The target was an HK97 gp10 family phage protein from the Terrabacteria group.

Target sequence: MITLDELGAAISNMVDDYAQDIIVKLEKKLDETAQEIVNYIRTHAPRSGGSKPFADSFVAEPQGSGINKTIVIFSNEKGKLTHLLEFGFTHRSGKYVGPRPFMRPAFDLLTPKMLEDIKSIIEKGDV

Starting minibinder sequence: MIEKQIKKAKQILLDGADVAEKAMSQGNFGAFAEKLKDGFINLKKNKKKLEKKAKADAKEAAKKQ

Folding the sequences together gives this model.
Amino acid sequence: MITLDELGAAISNMVDDYAQDIIVKLEKKLDETAQEIVNYIRTHAPRSGGSKPFADSFVAEPQGSGINKTIVIFSNEKGKLTHLLEFGFTHRSGKYVGPRPFMRPAFDLLTPKMLEDIKSIIEKGDV
Amino acid sequence: MIEKQIKKAKQILLDGADVAEKAMSQGNFGAFAEKLKDGFINLKKNKKKLEKKAKADAKEAAKKQ
């Protein structure tokens, strides 16, 4: 037989455990999605000449933890070039070079999948 | 008895995820993380309500015996 106080404590503990379990799984899903985005960029970004390909310079940097975790995806050596390639620019000769987007398509492809996985994680969480 | 309260907790988080998804579909990626976090905040705020409801349901069931 369970008392009302024991019932209240059981509810509190189960909600806390459920929330923590979901947070851990969300952190993992974010890491996985960030890596998929980096992989997409490495295979789809325009390739520059030279000894160090632009597409291979992209990294995912996690920041924070728990529900505050974010991941920043950027080129660690060629961030200015990223902006020019994504949005286009005018060359010194006056010739306009049109956009060759690669970051936005990666996000558009992979974040809807992340959202569906997040909902599934929430629905299937153990209690 | 407890299963009903956990289903309510799941719904609170799902509602938060739906708001976050709507923000993203409207092109507001900055709001996505905030709206999802709000879902967890709402769950913690509502934890005492879930406890109170479970206790009330248990009292009601005891009256029927």

Every structure and effect reported here was computed, not measured.

## Step 1: Lys10Glu + Ala58Val

In the binder's first helix, Lys10 lay against target Tyr18 and hydrogen-bonded to the backbone of Glu123 and Gly125. Ala58, in its second helix, grazed target Leu4 and Leu7. The variant performed worse in prediction than its parent, the starting design, and was dropped. No reliable pose emerged. Glutamate cannot donate lysine's hydrogen bonds, a plausible cost, although valine may have contributed.

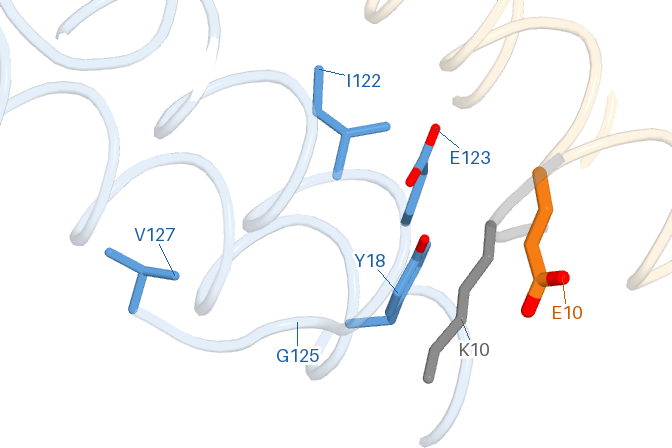
Lys10Glu, with the old side chain gray, the new one orange, and target residues including Tyr18, Glu123 and Gly125 blue. In every panel, a dashed line is a polar contact in that particular model; the text follows the consensus of the predictions, so the two can differ.

## Step 2: Lys47Tyr

Binder Lys47, in helix 2, formed a salt bridge with target Asp16, hydrogen-bonded to Ser12 and touched Val15. Given tyrosine, the binder was expected to bind worse, so the parent stayed. The variant could not be placed with confidence, but losing the positive charge beside target Asp16 probably mattered.

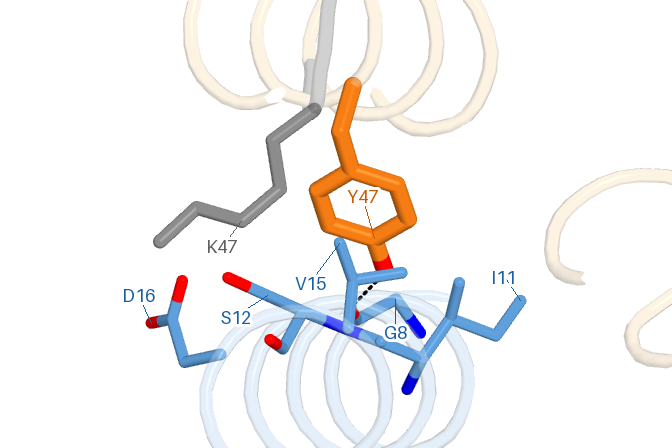
Lys47Tyr beside target Ser12, Val15 and Asp16.

## Step 3: Phe40Thr

Phe40, in binder helix 2, covered target Ala19, Ile22, Ile23, Leu26 and Ile67. Of parent and variant, the better predicted binder was the parent, which was kept. The new pose was uncertain. Small, polar threonine presumably could not cover this broad hydrophobic patch.

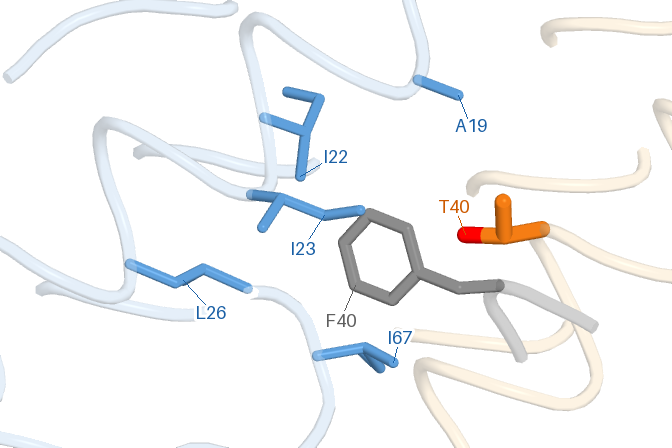
Phe40Thr among target Ala19, Ile22, Ile23, Leu26 and Ile67.

## Step 4: Ala33Phe

Ala33, in binder helix 2, had no consistent contact with the target. With phenylalanine, predicted binding moved upward, and the variant became the parent. The ring reached target Leu30, Phe87, Gly88, Phe89 and Met114, apparently filling a nonpolar hollow beyond the reach of a methyl group.

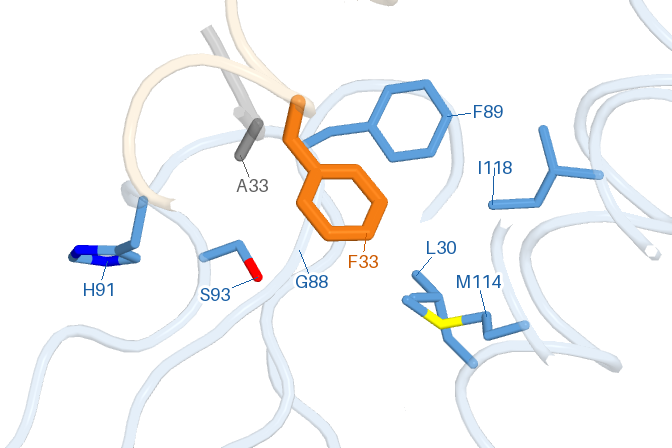
Ala33Phe near target Leu30, Gly88, Phe89 and Met114.

## Step 5: Leu43Tyr

Leu43, in binder helix 2, rested on target Val15. The substitution was predicted to be strongly affinity-lowering and was discarded. There was no dependable pose to inspect. Tyrosine may have been too long and rigid for this spot against the target helix, or its hydroxyl may have lacked a partner.

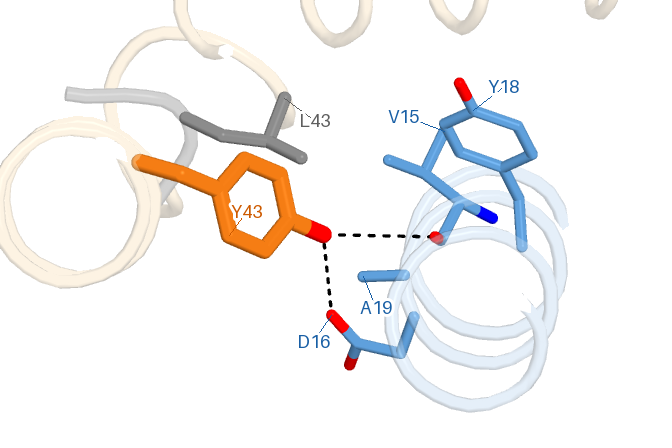
Leu43Tyr facing target Val15, Asp16, Tyr18 and Ala19.

## Step 6: Ala9Trp

Ala9, in binder helix 1, touched target Tyr18. Against the parent, the variant lost heavily on predicted binding and was set aside. Its placement was unresolved. An alanine already touching the target may leave little spare room, so crowding by tryptophan was a likely cause.

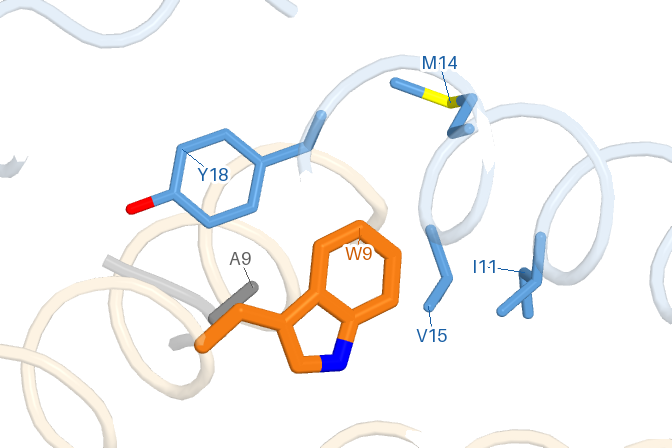
Ala9Trp near target Ile11, Met14, Val15 and Tyr18.

## Step 7: Leu14Ile + Phe29Leu

Leu14, in binder helix 1, lay against target Ile122 and Glu123, while Phe29, at the start of helix 2, only brushed target Ser93 and Asp108. In prediction the variant performed far better than the parent and replaced it.

Ile14 made only slight contact, but Leu29 met target Ser93, Gly94, Phe107, Met114 and Leu115. Binder Leu13 also gained target Ile22, and binder Phe33 gained target Ile118. The smaller leucine may have let the binder settle more closely, though the pairing left the credit unassigned.

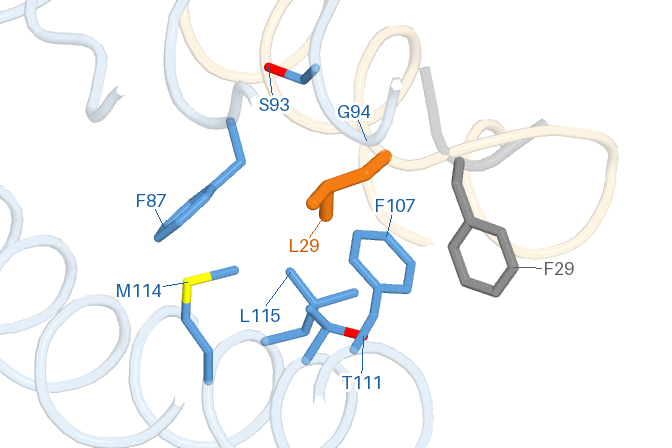
Phe29Leu among target Ser93, Gly94, Phe107, Met114 and Leu115.

## Step 8: Ile2Arg + Phe32Met

Ile2, in binder helix 1, contacted target Leu7, Ile11 and Met14, and Phe32, in helix 2, contacted target Leu115 and Ile118. With both substitutions, the binder was expected to bind worse, and neither was kept. Arg2 retained only target Met14, while Met32 touched target Thr111 and Leu115. Either a charge on a nonpolar surface or the missing aromatic ring could have been responsible.

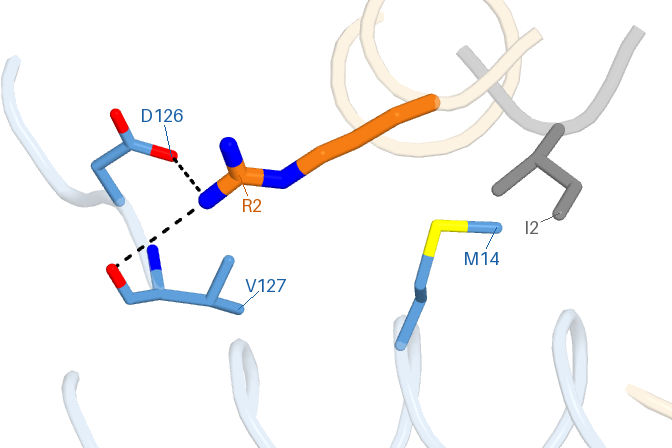
Ile2Arg near target Met14, Asp126 and Val127, with the old binder laid onto the new pose.

## Step 9: Glu34Gln

Glu34, in binder helix 2, had no lasting target contact. Neither parent nor variant was clearly the better predicted binder, so the parent stayed. Gln34 formed a hydrogen bond with target His91. Such a bond may add little when it merely replaces bonds to water.

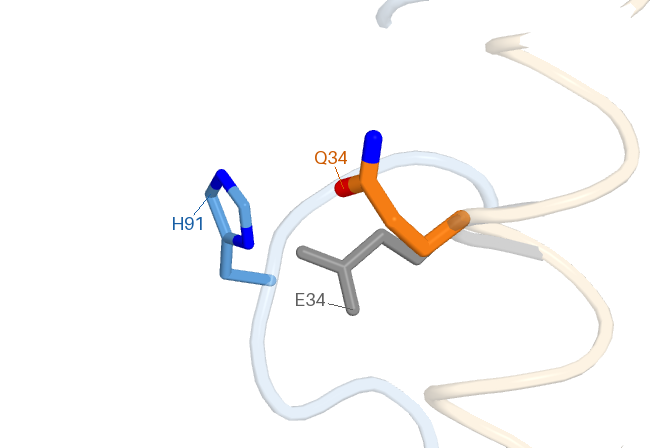
Glu34Gln beside target His91.

## Step 10: Lys37Glu + Ala58Met

In binder helix 2, Lys37 lay along target Ile67 and Phe89 and hydrogen-bonded to Asn68, while Ala58 skimmed target Leu4 and Leu7. Predicted binding showed no clear movement, and the parent was retained.

Glu37 kept the packing without the hydrogen bond, and Met58 reached target Ile2, Leu4 and Leu7. Binder Lys10 also lost its bond to target Glu123. Gains and losses may have cancelled, or each may have mattered little.

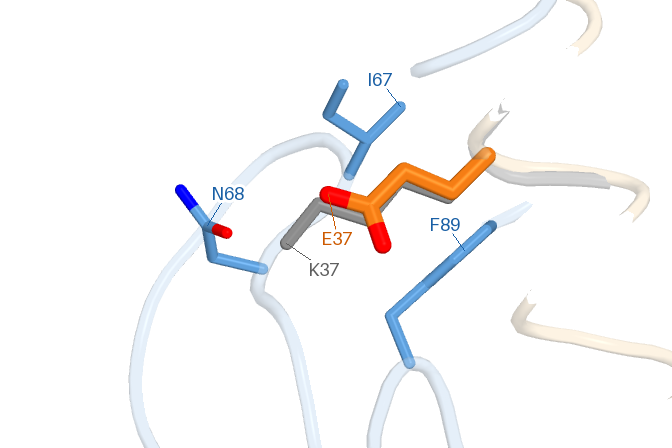
Lys37Glu next to target Ile67, Asn68 and Phe89.

## Step 11: Lys47Arg + Glu51Trp

In binder helix 2, Lys47 engaged target Ser12, Val15 and Asp16, and Glu51 sat against target Gly8 and Ile11. The pair was predicted to be strongly affinity-lowering and was rejected. No trustworthy pose resulted. Arginine preserved the charge, so its different shape, the bulk of tryptophan against the target helix, or both may have spoiled the fit.

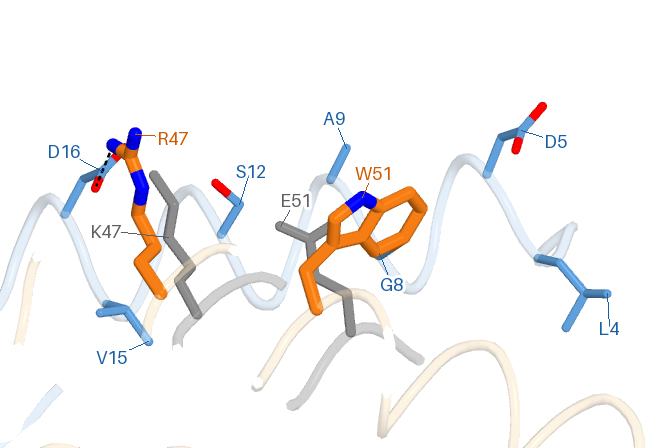
Lys47Arg + Glu51Trp along target Gly8, Ser12, Val15 and Asp16.

## Step 12: Ile6Ala + Ala17Phe

In binder helix 1, Ile6 touched target Met14, Val15 and Val127, whereas Ala17 scarcely reached target Ile122. Against the parent, the variant won on predicted binding and was carried forward.

Phe17 spread over target Leu115, Ile118, Lys119 and Ile122, and Ala6 still touched target Met14 and Val127. The salt bridge from binder Glu21 to target Lys119 disappeared. The new hydrophobic packing plausibly outweighed that loss, but neither substitution was tried alone.

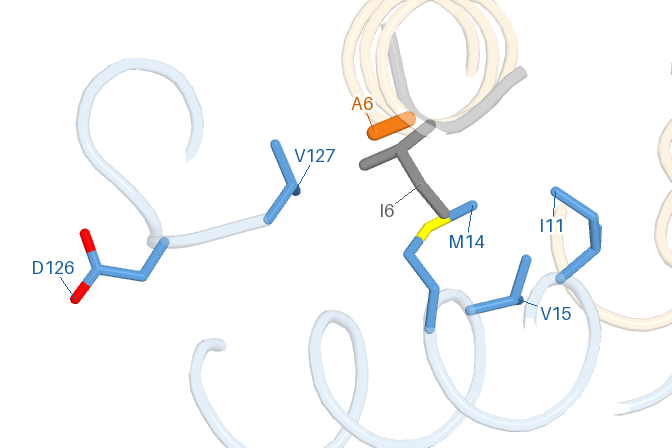
Ile6Ala near target Met14, Val15 and Val127.

## Step 13: Ile2Leu + Leu29Phe

Binder Ile2 now touched target Leu7 and Ile11, and binder Leu29 sat among target Phe87, Tyr96, Phe107, Thr111 and Met114. The variant performed worse than the parent in prediction and was dropped.

Leu2 contacted target Ala10 and Ile11. Phe29 gained target Ser93, Gly94 and Leu115 but lost Phe87 and Tyr96. As in step 7, leucine seemed the better fit at position 29, although a second substitution again complicated the comparison.

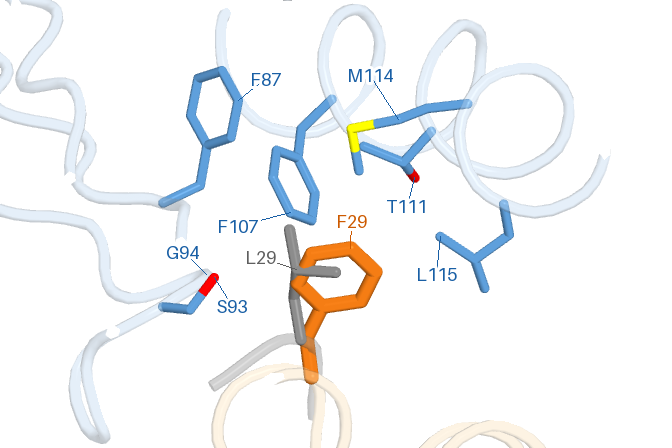
Leu29Phe among target Phe87, Phe107, Thr111 and Met114.

## Step 14: Ile14Leu + Asn28Ser

Binder Ile14 touched target Glu123, and Asn28, in the loop between the binder's helices, touched target Tyr96. Given this pair, the binder was expected to bind about as before, so the parent stayed. Leu14 added target Ile122, and Ser28 kept the loop contact. That position 14 could revert without evident cost suggested that Phe29Leu had driven the gain in step 7.

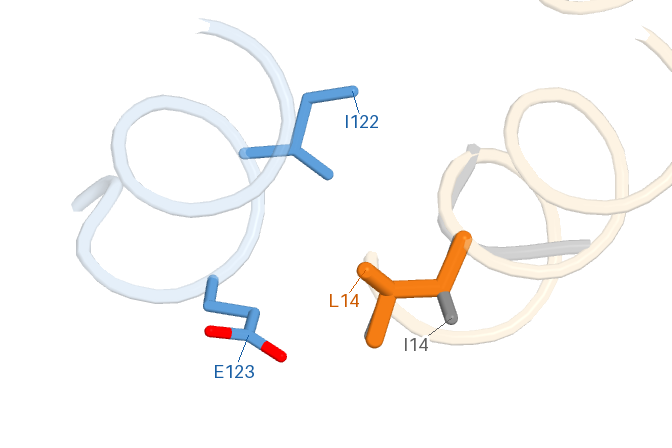
Ile14Leu beside target Ile122 and Glu123.

## Step 15: Ile14Leu + Leu50Phe

Binder Ile14 rested on target Glu123, while Leu50, in helix 2, lightly brushed target Ile11 and Val15. Of parent and variant, neither stood out as the better predicted binder, and the parent remained. Leu14 again added target Ile122 and Phe50 met target Val15, but binder Leu43 lost target Tyr18. Both substituted positions appeared tolerant of these hydrophobic exchanges.

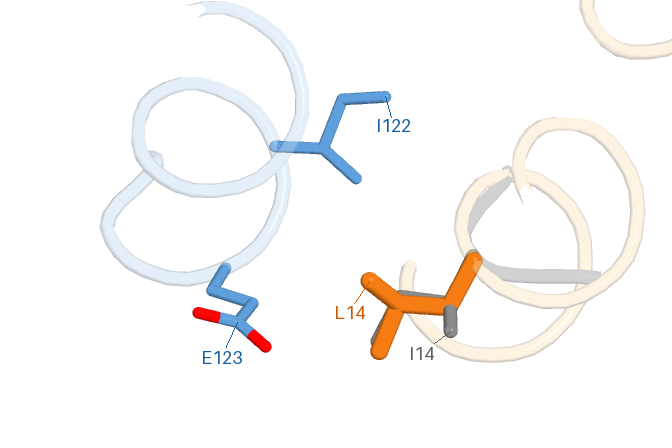
Ile14Leu with target Ile122 and Glu123.

## Step 16: Leu29Phe + Glu51Lys

Binder Leu29 occupied the pocket lined by target Phe87, Tyr96 and Phe107, and binder Glu51 lay on target Gly8 and Ile11. Predicted binding moved downward, so the pair was not kept. Phe29 touched target Thr111, Met114 and Leu115 but none of those aromatic residues, while Lys51 preserved the glutamate's contacts. Poorer pocket packing was a likely cause, though the charge reversal could have contributed.

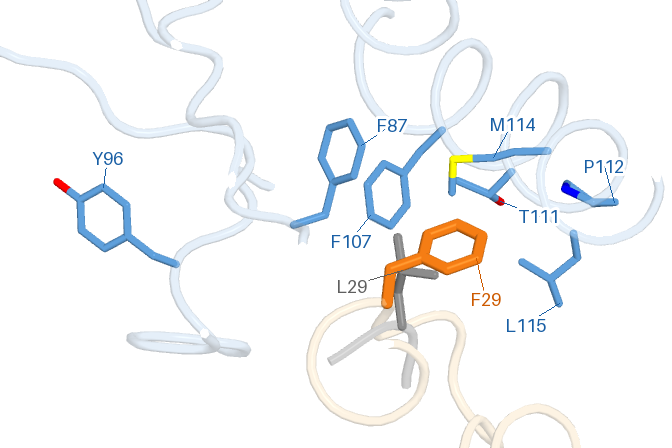
Leu29Phe near target Phe87, Tyr96, Phe107, Thr111 and Met114.

## Step 17: Gln5Leu + Leu29Trp

Gln5, in binder helix 1, touched target Ile11, and binder Leu29 filled the same aromatic pocket. The variant was predicted to be affinity-lowering and was discarded. Leu5 still met target Ile11, whereas Trp29 exchanged target Phe87 and Tyr96 for Ser93 and Leu115. The large ring probably could not sit as leucine had, although an effect of Leu5 was not excluded.

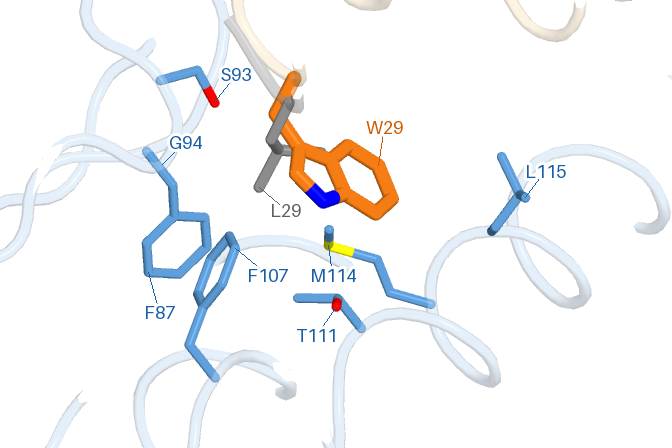
Leu29Trp among target Phe87, Ser93, Phe107, Met114 and Leu115.

## Step 18: Leu13Val + Leu29Phe

Leu13, in binder helix 1, bridged target Tyr18, Ile22 and Ile122, while binder Leu29 held its pocket around target Phe107. Against the parent, the variant lost on predicted binding and was dropped. The shorter Val13 no longer reached target Ile22, and Phe29 kept only target Phe107. Thinner packing at either site could have explained the decline.

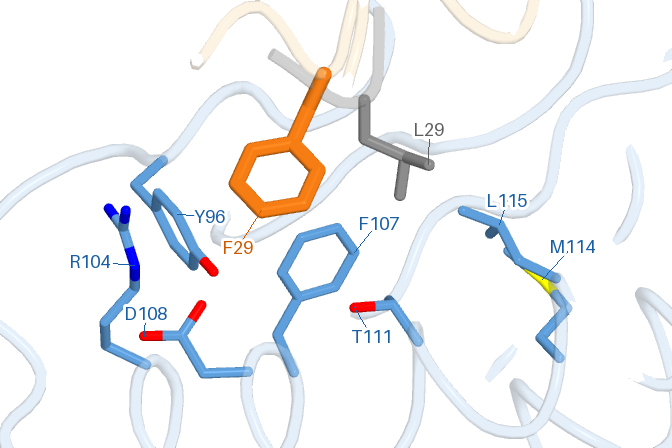
Leu29Phe near target Tyr96, Phe107, Thr111 and Met114.

## What the predictions favored

The best design was the variant from step 12. It carried Ile6Ala + Leu14Ile + Ala17Phe + Phe29Leu + Ala33Phe, had a confidently modelled interface, and was predicted to bind far better than the start.

Final sequence: MIEKQAKKAKQILIDGFDVAEKAMSQGNLGAFFEKLKDGFINLKKNKKKLEKKAKADAKEAAKKQ

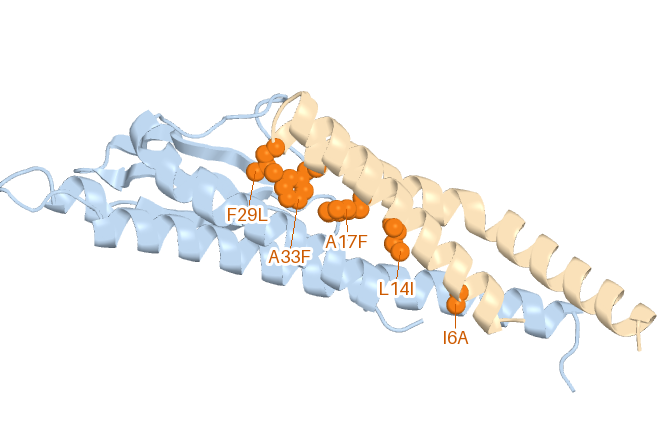
The whole final complex, with the target pale blue, the binder pale orange and the side chains that differ from the start as orange spheres.

The predictions favored a broad hydrophobic face across both binder helices. The clearest evidence supported aromatic rings at binder position 33, against target Leu30, Phe89 and Met114, and position 40, against target Ile22, Ile23, Leu26 and Ile67. Paired substitutions also pointed to binder Phe17 against target Leu115, Ile118 and Ile122, and to binder Leu29 in the target's aromatic pocket. More tentatively, they supported keeping binder Ile2, Leu13 and Phe32.

Among polar contacts, the predictions favored binder Lys47 beside target Ser12 and Asp16, and probably binder Lys10 beside the target's C-terminal backbone. Binder positions 14, 28, 34 and 50 seemed more permissive.

They disfavored tryptophan in place of binder Ala9, tyrosine in place of Leu43 or Lys47, and threonine in place of Phe40. Every variant that put a ring back at binder position 29 or replaced Glu51 also fared worse, though always with a second substitution. Overall, the predictions favored large side chains where nonpolar target surface lay unfilled, and compact ones where the helices already seemed to meet closely.